The binder covers a mostly nonpolar surface on a polymerase nucleotidyl transferase domain-containing protein from Candidatus Uhrbacteria. The patch takes in an alanine-bearing helix, a short strand and nearby loops with exposed backbone, and has a glutamate at one edge. Every structure and binding effect described here is computed, and none is measured.

Target sequence: MTRALLEQVRNLQIPLGSYVLFGSAPMGVRGMREIKGVDIVVIPEVFEDFKKKPDWVFEIKPNGSECLRQGSLEMFHGWWPGEWDVAKLIAEADLLEGLPFVRLEEVKRWKQMRNSDKDKVDLQLIASYQGL

Starting binder, 94 residues: IIEELEEVVDQYERSVRQGGKNRSSFDLRQSILRFAKVQIEKYMRRLKDNLEDEENRELYEEYKRLLEKLERLEEKFEELEEEFEEEEEEEESD

Predicted complex (target, then binder):
Amino acid sequence: MTRALLEQVRNLQIPLGSYVLFGSAPMGVRGMREIKGVDIVVIPEVFEDFKKKPDWVFEIKPNGSECLRQGSLEMFHGWWPGEWDVAKLIAEADLLEGLPFVRLEEVKRWKQMRNSDKDKVDLQLIASYQGL
Amino acid sequence: IIEELEEVVDQYERSVRQGGKNRSSFDLRQSILRFAKVQIEKYMRRLKDNLEDEENRELYEEYKRLLEKLERLEEKFEELEEEFEEEEEEEESD
Repeated sequence: MTRALLEQVRNLQIPLGSYVLFGSAPMGVRGMREIKGVDIVVIPEVFEDFKKKPDWVFEIKPNGSECLRQGSLEMFHGWWPGEWDVAKLIAEADLLEGLPFVRLEEVKRWKQMRNSDKDKVDLQLIASYQGL
Repeated sequence: IIEELEEVVDQYERSVRQGGKNRSSFDLRQSILRFAKVQIEKYMRRLKDNLEDEENRELYEEYKRLLEKLERLEEKFEELEEEFEEEEEEEESD
């Protein structure tokens, strides 16, 4: 459930201004579809702090990205594909329900760049949400 | 939103008072500061387009006071950040 996942993120008590929710969460909080996990993009200092925690498991994704996992939550200190300024994504976040989400236009740009079959479906959902 | 941003500004102030003089502490504080400034300015811009509404005008002034507080805090602690930058340069000169 999208709401339960967002509550898990809220309970992490990561300082506002040090992280932003990317991936599908910006769509999920707006009700466009249900999400199965949350991608948390953080400044490097937060990533290193969480790496020390026993309930967060360090993984390297197939694309080489460093990841910390706790159940359905994944934490990253960068994003892909393309070049992403994490500090800018955080600063310009949409603050919704007390949580910071990557701006919907950035999510669109990401999905247009990656352009998987799933992304094409998501782009249609975003277009419908925007009345396009 | 204003209440959440008030808490962020309070967190910034606490972080500066209690934070260490190391790269990690300053990077966190700078991220929080940038976020607070951008967010406060964003909501002020949105409200500025409809100031004829008394509620929007009052909220705009609340954000404005919060931004002024943040700017004063930034100025107050700027000296500490300059000391960190000087110390960092000395440590890296080896």

The binder's second helix makes most of the contacts, running from target I43 and E45, past G17, to the stretch from A87 to A93. Its first helix and N-terminus reach target L16, L95 and G98. Each round makes substitutions in the binder and compares the result with the reference, the best design so far.

Problem: Could you say whether L5I/R34E/F35L is a favourable change for binding?

Solution: No, it is predicted to be very unfavourable. In the reference, binder F35 nestles among target L16, G17, I90 and A91, R34 lies over target A87 and A91, and L5 grazes target L95. The variant cannot be placed reliably, so its contacts are unknown. Shorter side chains at 34 and 35 may cover the nonpolar patch less well.

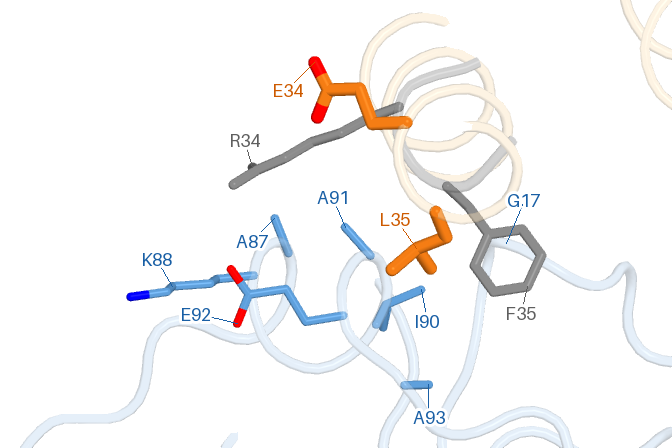
F35L and R34E, overlaid on the earlier pose near target G17, A87, I90 and A91, with old side chains gray, new ones orange and target residues blue. Only one of the repeated predictions is pictured each time, with dashes for its possible hydrogen bonds; the description keeps to bonds found in a majority of the models.

Problem: Is I1T/R34W/F35L an improvement or a regression?

Solution: A large predicted regression, again without a dependable pose. Threonine offers less nonpolar surface than binder I1, which rests on target L95, and tryptophan puts a rigid ring at 34. F35L is shared with the previous round, making it a suspect, though not an isolated cause.

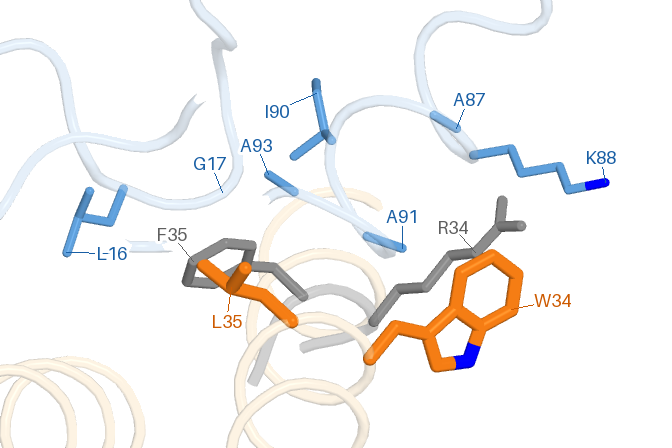
F35L and R34W near target L16, G17, A87 and A91.

Problem: How does Q39Y/Y43V change affinity?

Solution: It probably lowers it sharply, and the model finds no convincing placement. Binder Q39 hydrogen-bonds to the backbone of target A91 and A93, while binder Y43 only brushes target L95. Tyrosine may be unable to reproduce the amide's two-point hold.

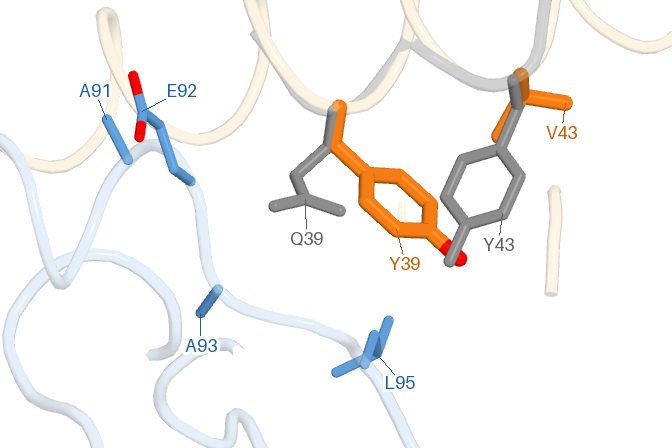
Q39Y and Y43V near target A91, A93 and L95.

Problem: Does L5I/S24T/F35W reduce affinity?

Solution: Yes, greatly, in the prediction. Binder W35 keeps the phenylalanine's partners and adds target L95, and T24 leans on target E45, which serine only skimmed. Binder residues 1 and 5 both lose touch with target L95. The larger ring may crowd its site; extra contact does not guarantee a better fit.

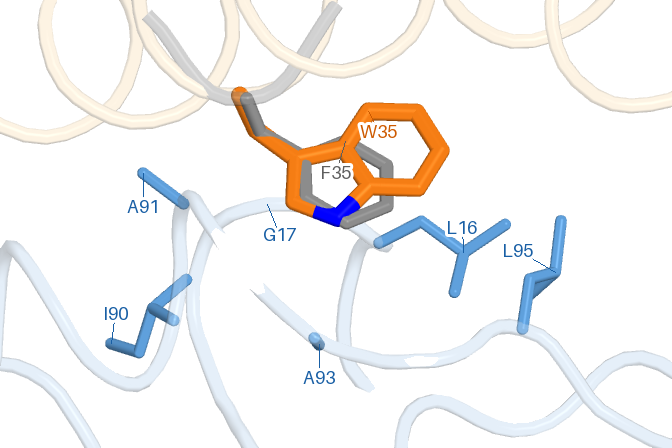
F35W among target L16, G17, I90, A91 and L95.

Problem: Rate L5R/D27W/F35H as a modification.

Solution: Very harmful, by the prediction. Binder W27 lies against target E45, removing the aspartate's like-charge pairing, and R5 still just grazes target L95. H35 keeps the phenylalanine's neighbours; it and binder Q39 now reach target L95, while I1 lets go. Histidine's polar ring may suit this greasy site poorly.

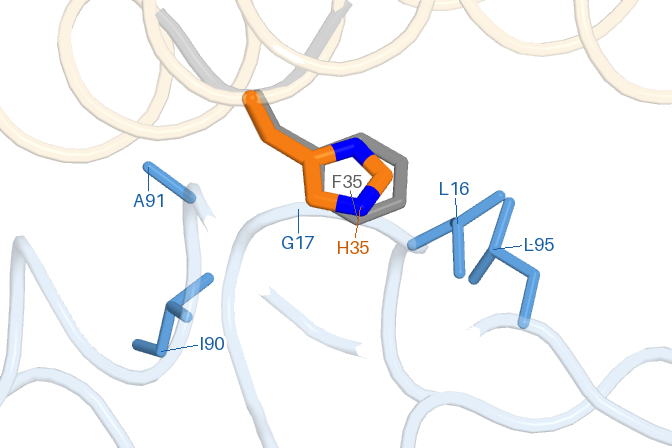
F35H among target L16, G17, I90, A91 and L95.

Problem: Explain what V8I/L28R does to binding.

Solution: It is predicted to impair binding severely. Binder I8 meets target L16 as valine did. R28 keeps the leucine's contact with target I43 and adds a salt bridge to target E45. These contacts do not explain the loss, though placing a charge against an isoleucine could cost more than the bridge returns.

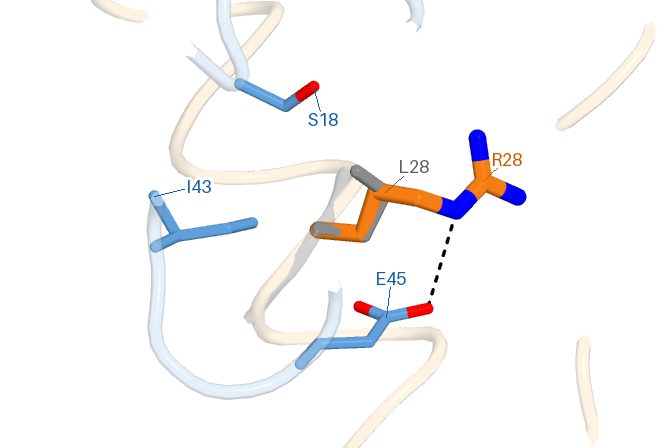
L28R beside target S18, I43 and E45.

Problem: Would L5Q/D27I be a favourable change?

Solution: No, the prediction is unfavourable. Binder I27 rests against target E45 without repelling it, but offers no hydrogen bond. Q5 still only skims target L95, yet contacts around it shift: binder Q11 gains target P15 and the L16 backbone, while I1 loses target L95 and E4 its bond to target G98. Changing L5 may unsettle the first helix.

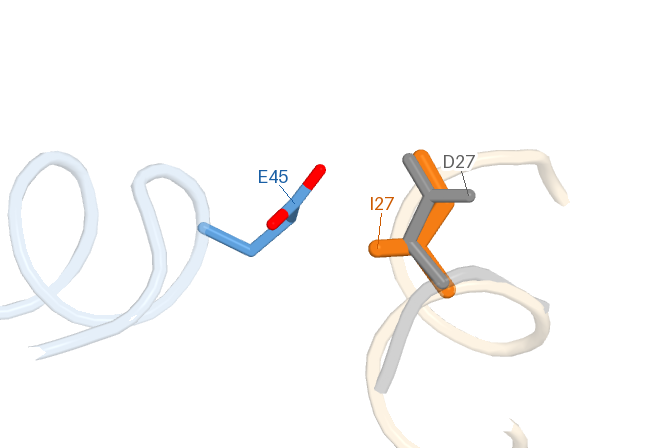
D27I beside target E45.

Problem: Is Q11W/V38F an improvement or a regression?

Solution: Neither; it is predicted to perform on par. Binder F38 covers target A91 and E92 as valine did, and Q39 gains target L95. W11 loses the glutamine's faint contact with target P15 and L16. Both positions seem to accept a ring without profiting from it.

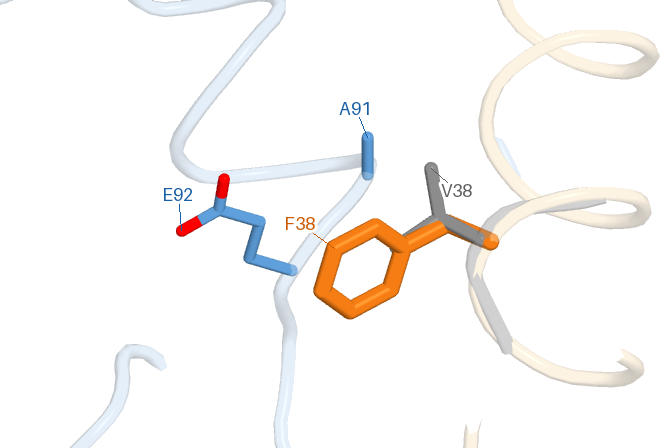
V38F beside target A91 and E92.

Problem: How does I1Q/D27N change affinity?

Solution: It probably raises it, and this variant becomes the reference. Binder D27 held a negative charge near target E45; asparagine, similar in size but neutral, sits against that glutamate and hydrogen-bonds to it. Q1 touches target L95 more lightly than isoleucine did. Turning repulsion into a hydrogen bond is the likelier explanation, although the substitutions are not tested apart.

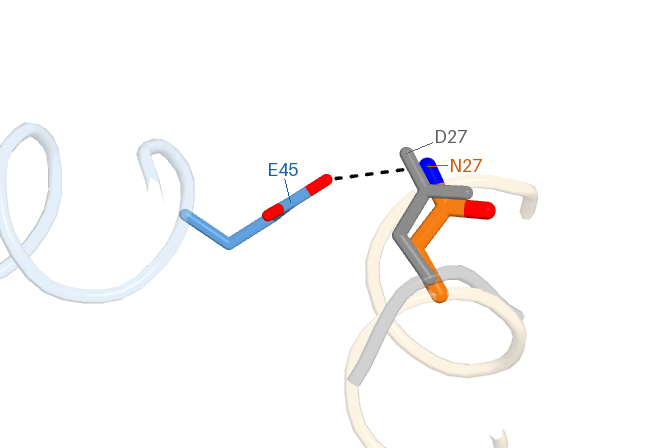
D27N beside target E45.

Problem: Does L28F/R34Y/F35M reduce affinity?

Solution: Yes, it is predicted to. Binder F28 keeps target I43 and adds P15, Y34 and M35 retain their predecessors' partners, and Q39 gains target L95. The contacts give no clear cause. Flexible methionine may fill the site less snugly than a flat phenyl ring.

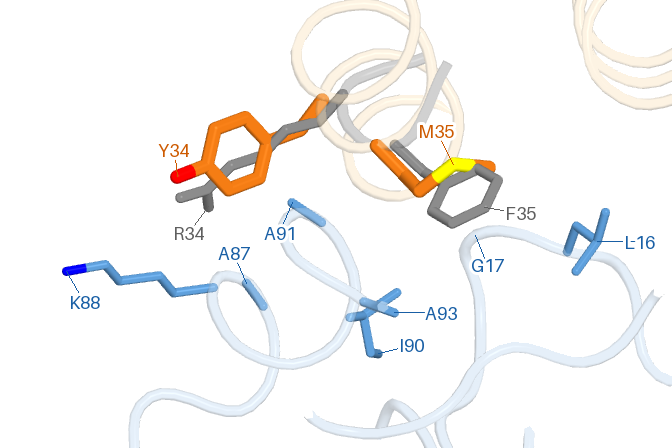
F35M and R34Y near target L16, G17, A87, I90 and A91.

Problem: Rate E4I/Y12F/E88M as a modification.

Solution: Beneficial, by the prediction, and all three are carried into the new reference. Binder E4 touched target L95 and hydrogen-bonded to the G98 backbone; I4 only brushes those two and target L16. Binder positions 12 and 88 have no lasting target contact before or after. The contacts leave the gain unexplained, though shedding acidic charge or changing the binder's own packing might help.

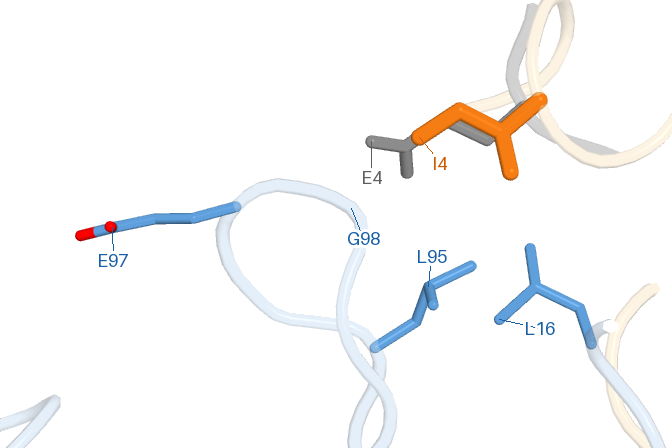
E4I near target L16, L95, E97 and G98.

Problem: Explain what S25G/E75A/E87L does to binding.

Solution: It leaves predicted binding about unchanged, so the reference stays. Binder position 25, in the second helix, and 75 and 87, in the third, do not engage the target in either design. Removing these two acids brings no evident gain.

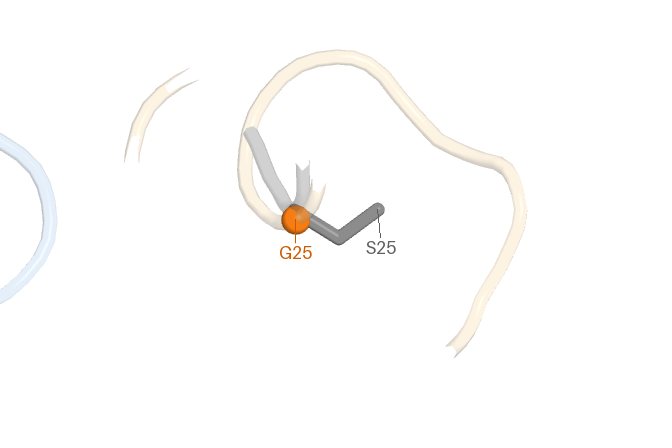
S25G, with no target residue close enough to draw.

Problem: Could you say whether R29L/L33G is favourable?

Solution: It is predicted to be neutral. Both positions belong to the binder's main contact helix, but neither holds the target before or after. Glycine generally weakens helices, though no net cost shows here.

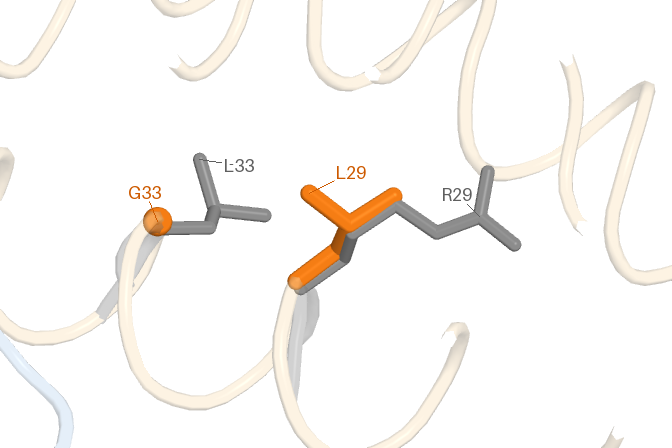
R29L and L33G, with no target residue within drawing range.

Problem: Is F35I/V38M an improvement or a regression?

Solution: A large predicted regression, with the binder in a different pose. Binder I35 leaves the phenylalanine's site for target I43 and A87, and M38 loses the valine's hold on target A91 and E92. Since position 38 accepted phenylalanine earlier, the likelier cause is a short, branched side chain failing to anchor position 35.

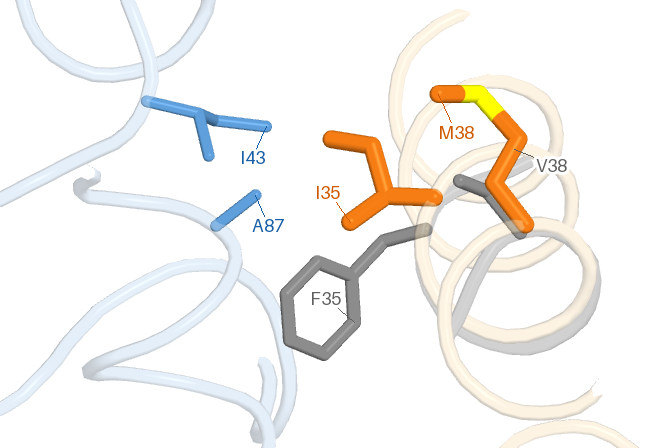
F35I and V38M near target I43 and A87, with the old binder overlaid on the new pose.

Problem: How does E7Q/E68K/E89A change affinity?

Solution: It probably leaves it about the same. None of these binder positions, in the first and third helices, keeps contact with the target in either design. Making the binder less negative overall does not appear sufficient to help.

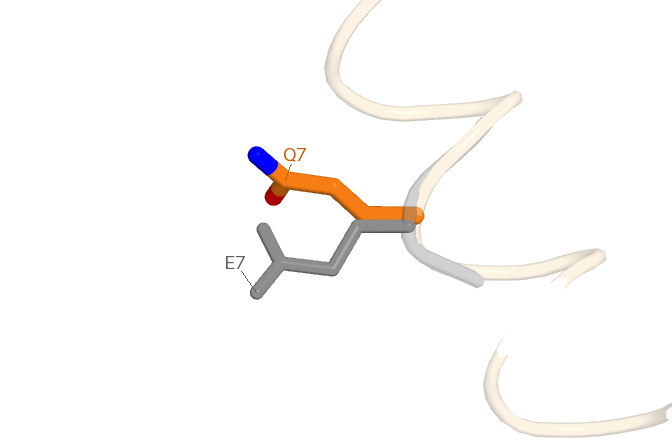
E7Q, with no target residue near enough to show.

Problem: Does S31W/R34M reduce affinity?

Solution: Yes, the predicted drop is large. Binder S31 touches target I43 and hydrogen-bonds to the G17 backbone; tryptophan gives up that bond and spreads over target I43, A87 and I90. M34 loses target A91 and only skims A87. Binder Q39 gains target L95, but L28, I32 and F35 lose target I43, G17 and A91 respectively. The bulky ring plausibly props the helix away from the surface.

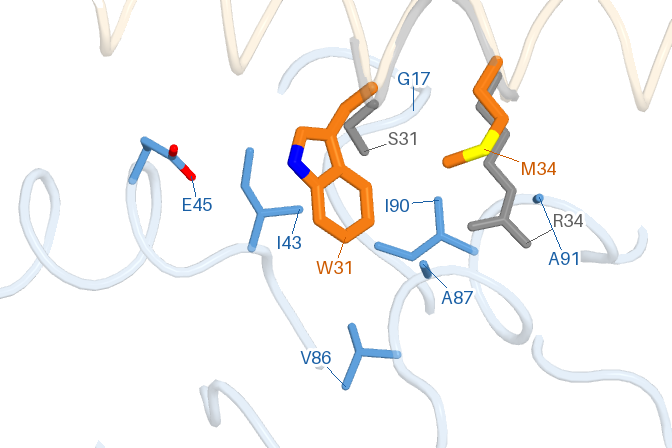
S31W and R34M near target G17, I43, A87, I90 and A91.

Problem: Rate F35V/K42V as a modification.

Solution: Very harmful in the prediction, which yields no trustworthy pose. Valine is probably too short to span the site of binder F35 between target L16 and A91. At 42, its side chain cannot supply the lysine's hydrogen bond to the target A93 backbone. Either loss could matter.

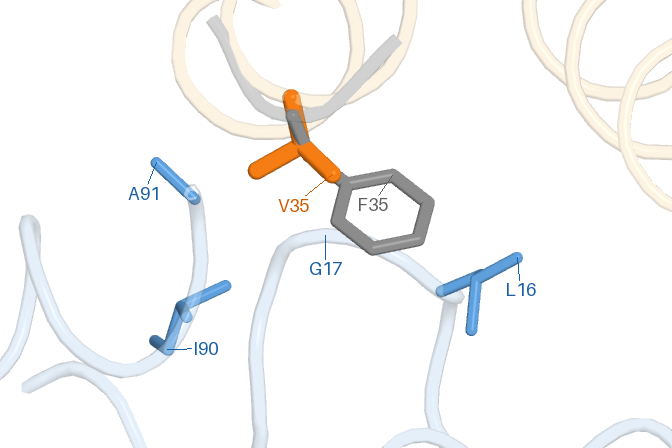
F35V near target L16, G17, I90 and A91.

Problem: Explain what S24R/R34K/Q39E does to binding.

Solution: It is predicted to impair binding heavily. Binder R24 goes beyond the serine's light touch, bonding to the target E45 backbone and forming a salt bridge with target D49, though it also nears the positive target K52. K34 keeps target A91 but loses A87. E39 forfeits both backbone bonds, to target A91 and A93, probably because a carboxylate cannot donate hydrogen bonds as an amide does.

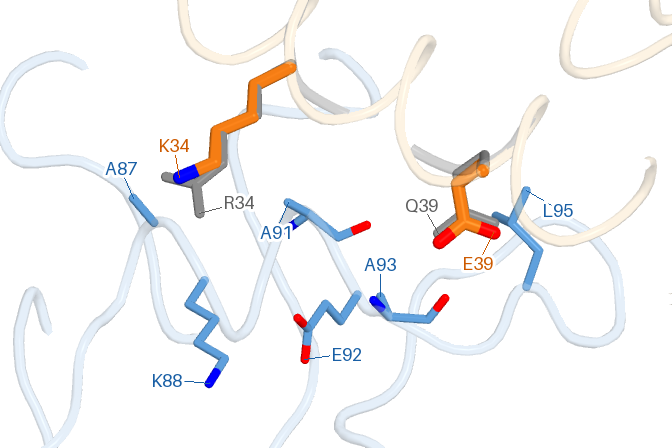
Q39E and R34K near target A87, A91, E92, A93 and L95.

Problem: Would I32L/F35I/Q39E be a favourable change?

Solution: No, it is predicted to be very unfavourable, and no reliable placement emerges. Leucine reshapes the binder side chain lying against target G17, while F35I removes the central ring and Q39E the donor to target A91 and A93. The last two also appear in earlier heavy losses, so I32L cannot be judged separately.

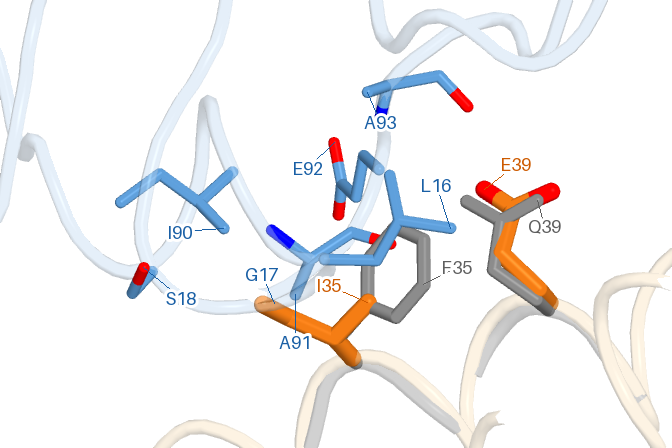
F35I and Q39E, overlaid on the earlier pose near target L16, G17, I90, A91 and A93.

The best design overall carries I1Q/E4I/Y12F/D27N/E88M. It is predicted to bind better than the start, with a confidently modelled interface in which binder Q1 now hydrogen-bonds to the backbone of target L95.

Final binder: QIEILEEVVDQFERSVRQGGKNRSSFNLRQSILRFAKVQIEKYMRRLKDNLEDEENRELYEEYKRLLEKLERLEEKFEELEEEFEEEMEEEESD

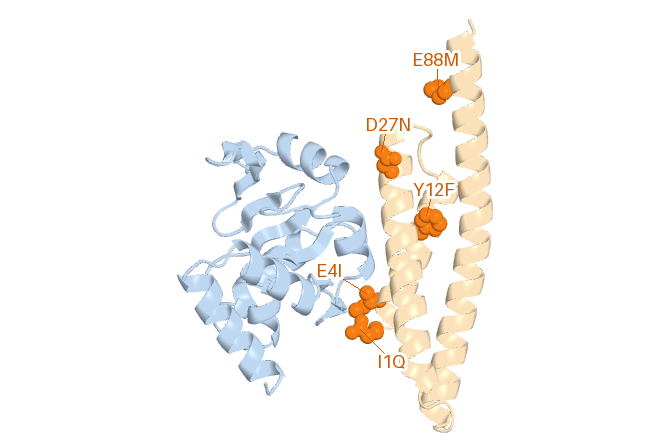
The whole final complex, with the target pale blue, the binder pale orange and side chains that differ from the start as orange spheres.

The predictions favour a helix with phenylalanine at binder position 35, seated among target L16, G17, I90 and A91. Every variant replacing it fares worse, although each has other substitutions too. Around it, they favour nonpolar binder side chains: V8 on target L16, L28 on target I43, I32 on target G17, and valine or phenylalanine at 38 on target A91 and E92. Arginine remains the preferred cover for target A87 and A91 at binder position 34.

Polar binder residues appear to fix the helix in place: a small serine at 31 for the backbone of target G17, glutamine at 39 for that of A91 and A93, and lysine at 42 for that of A93. Facing target E45, the models favour a neutral hydrogen-bonding side chain such as N27. They argue against bulk at binder position 31, an acid at 27 or 39, and replacing L5 or L28, and they show no benefit from added salt bridges that come with changes to the central contacts.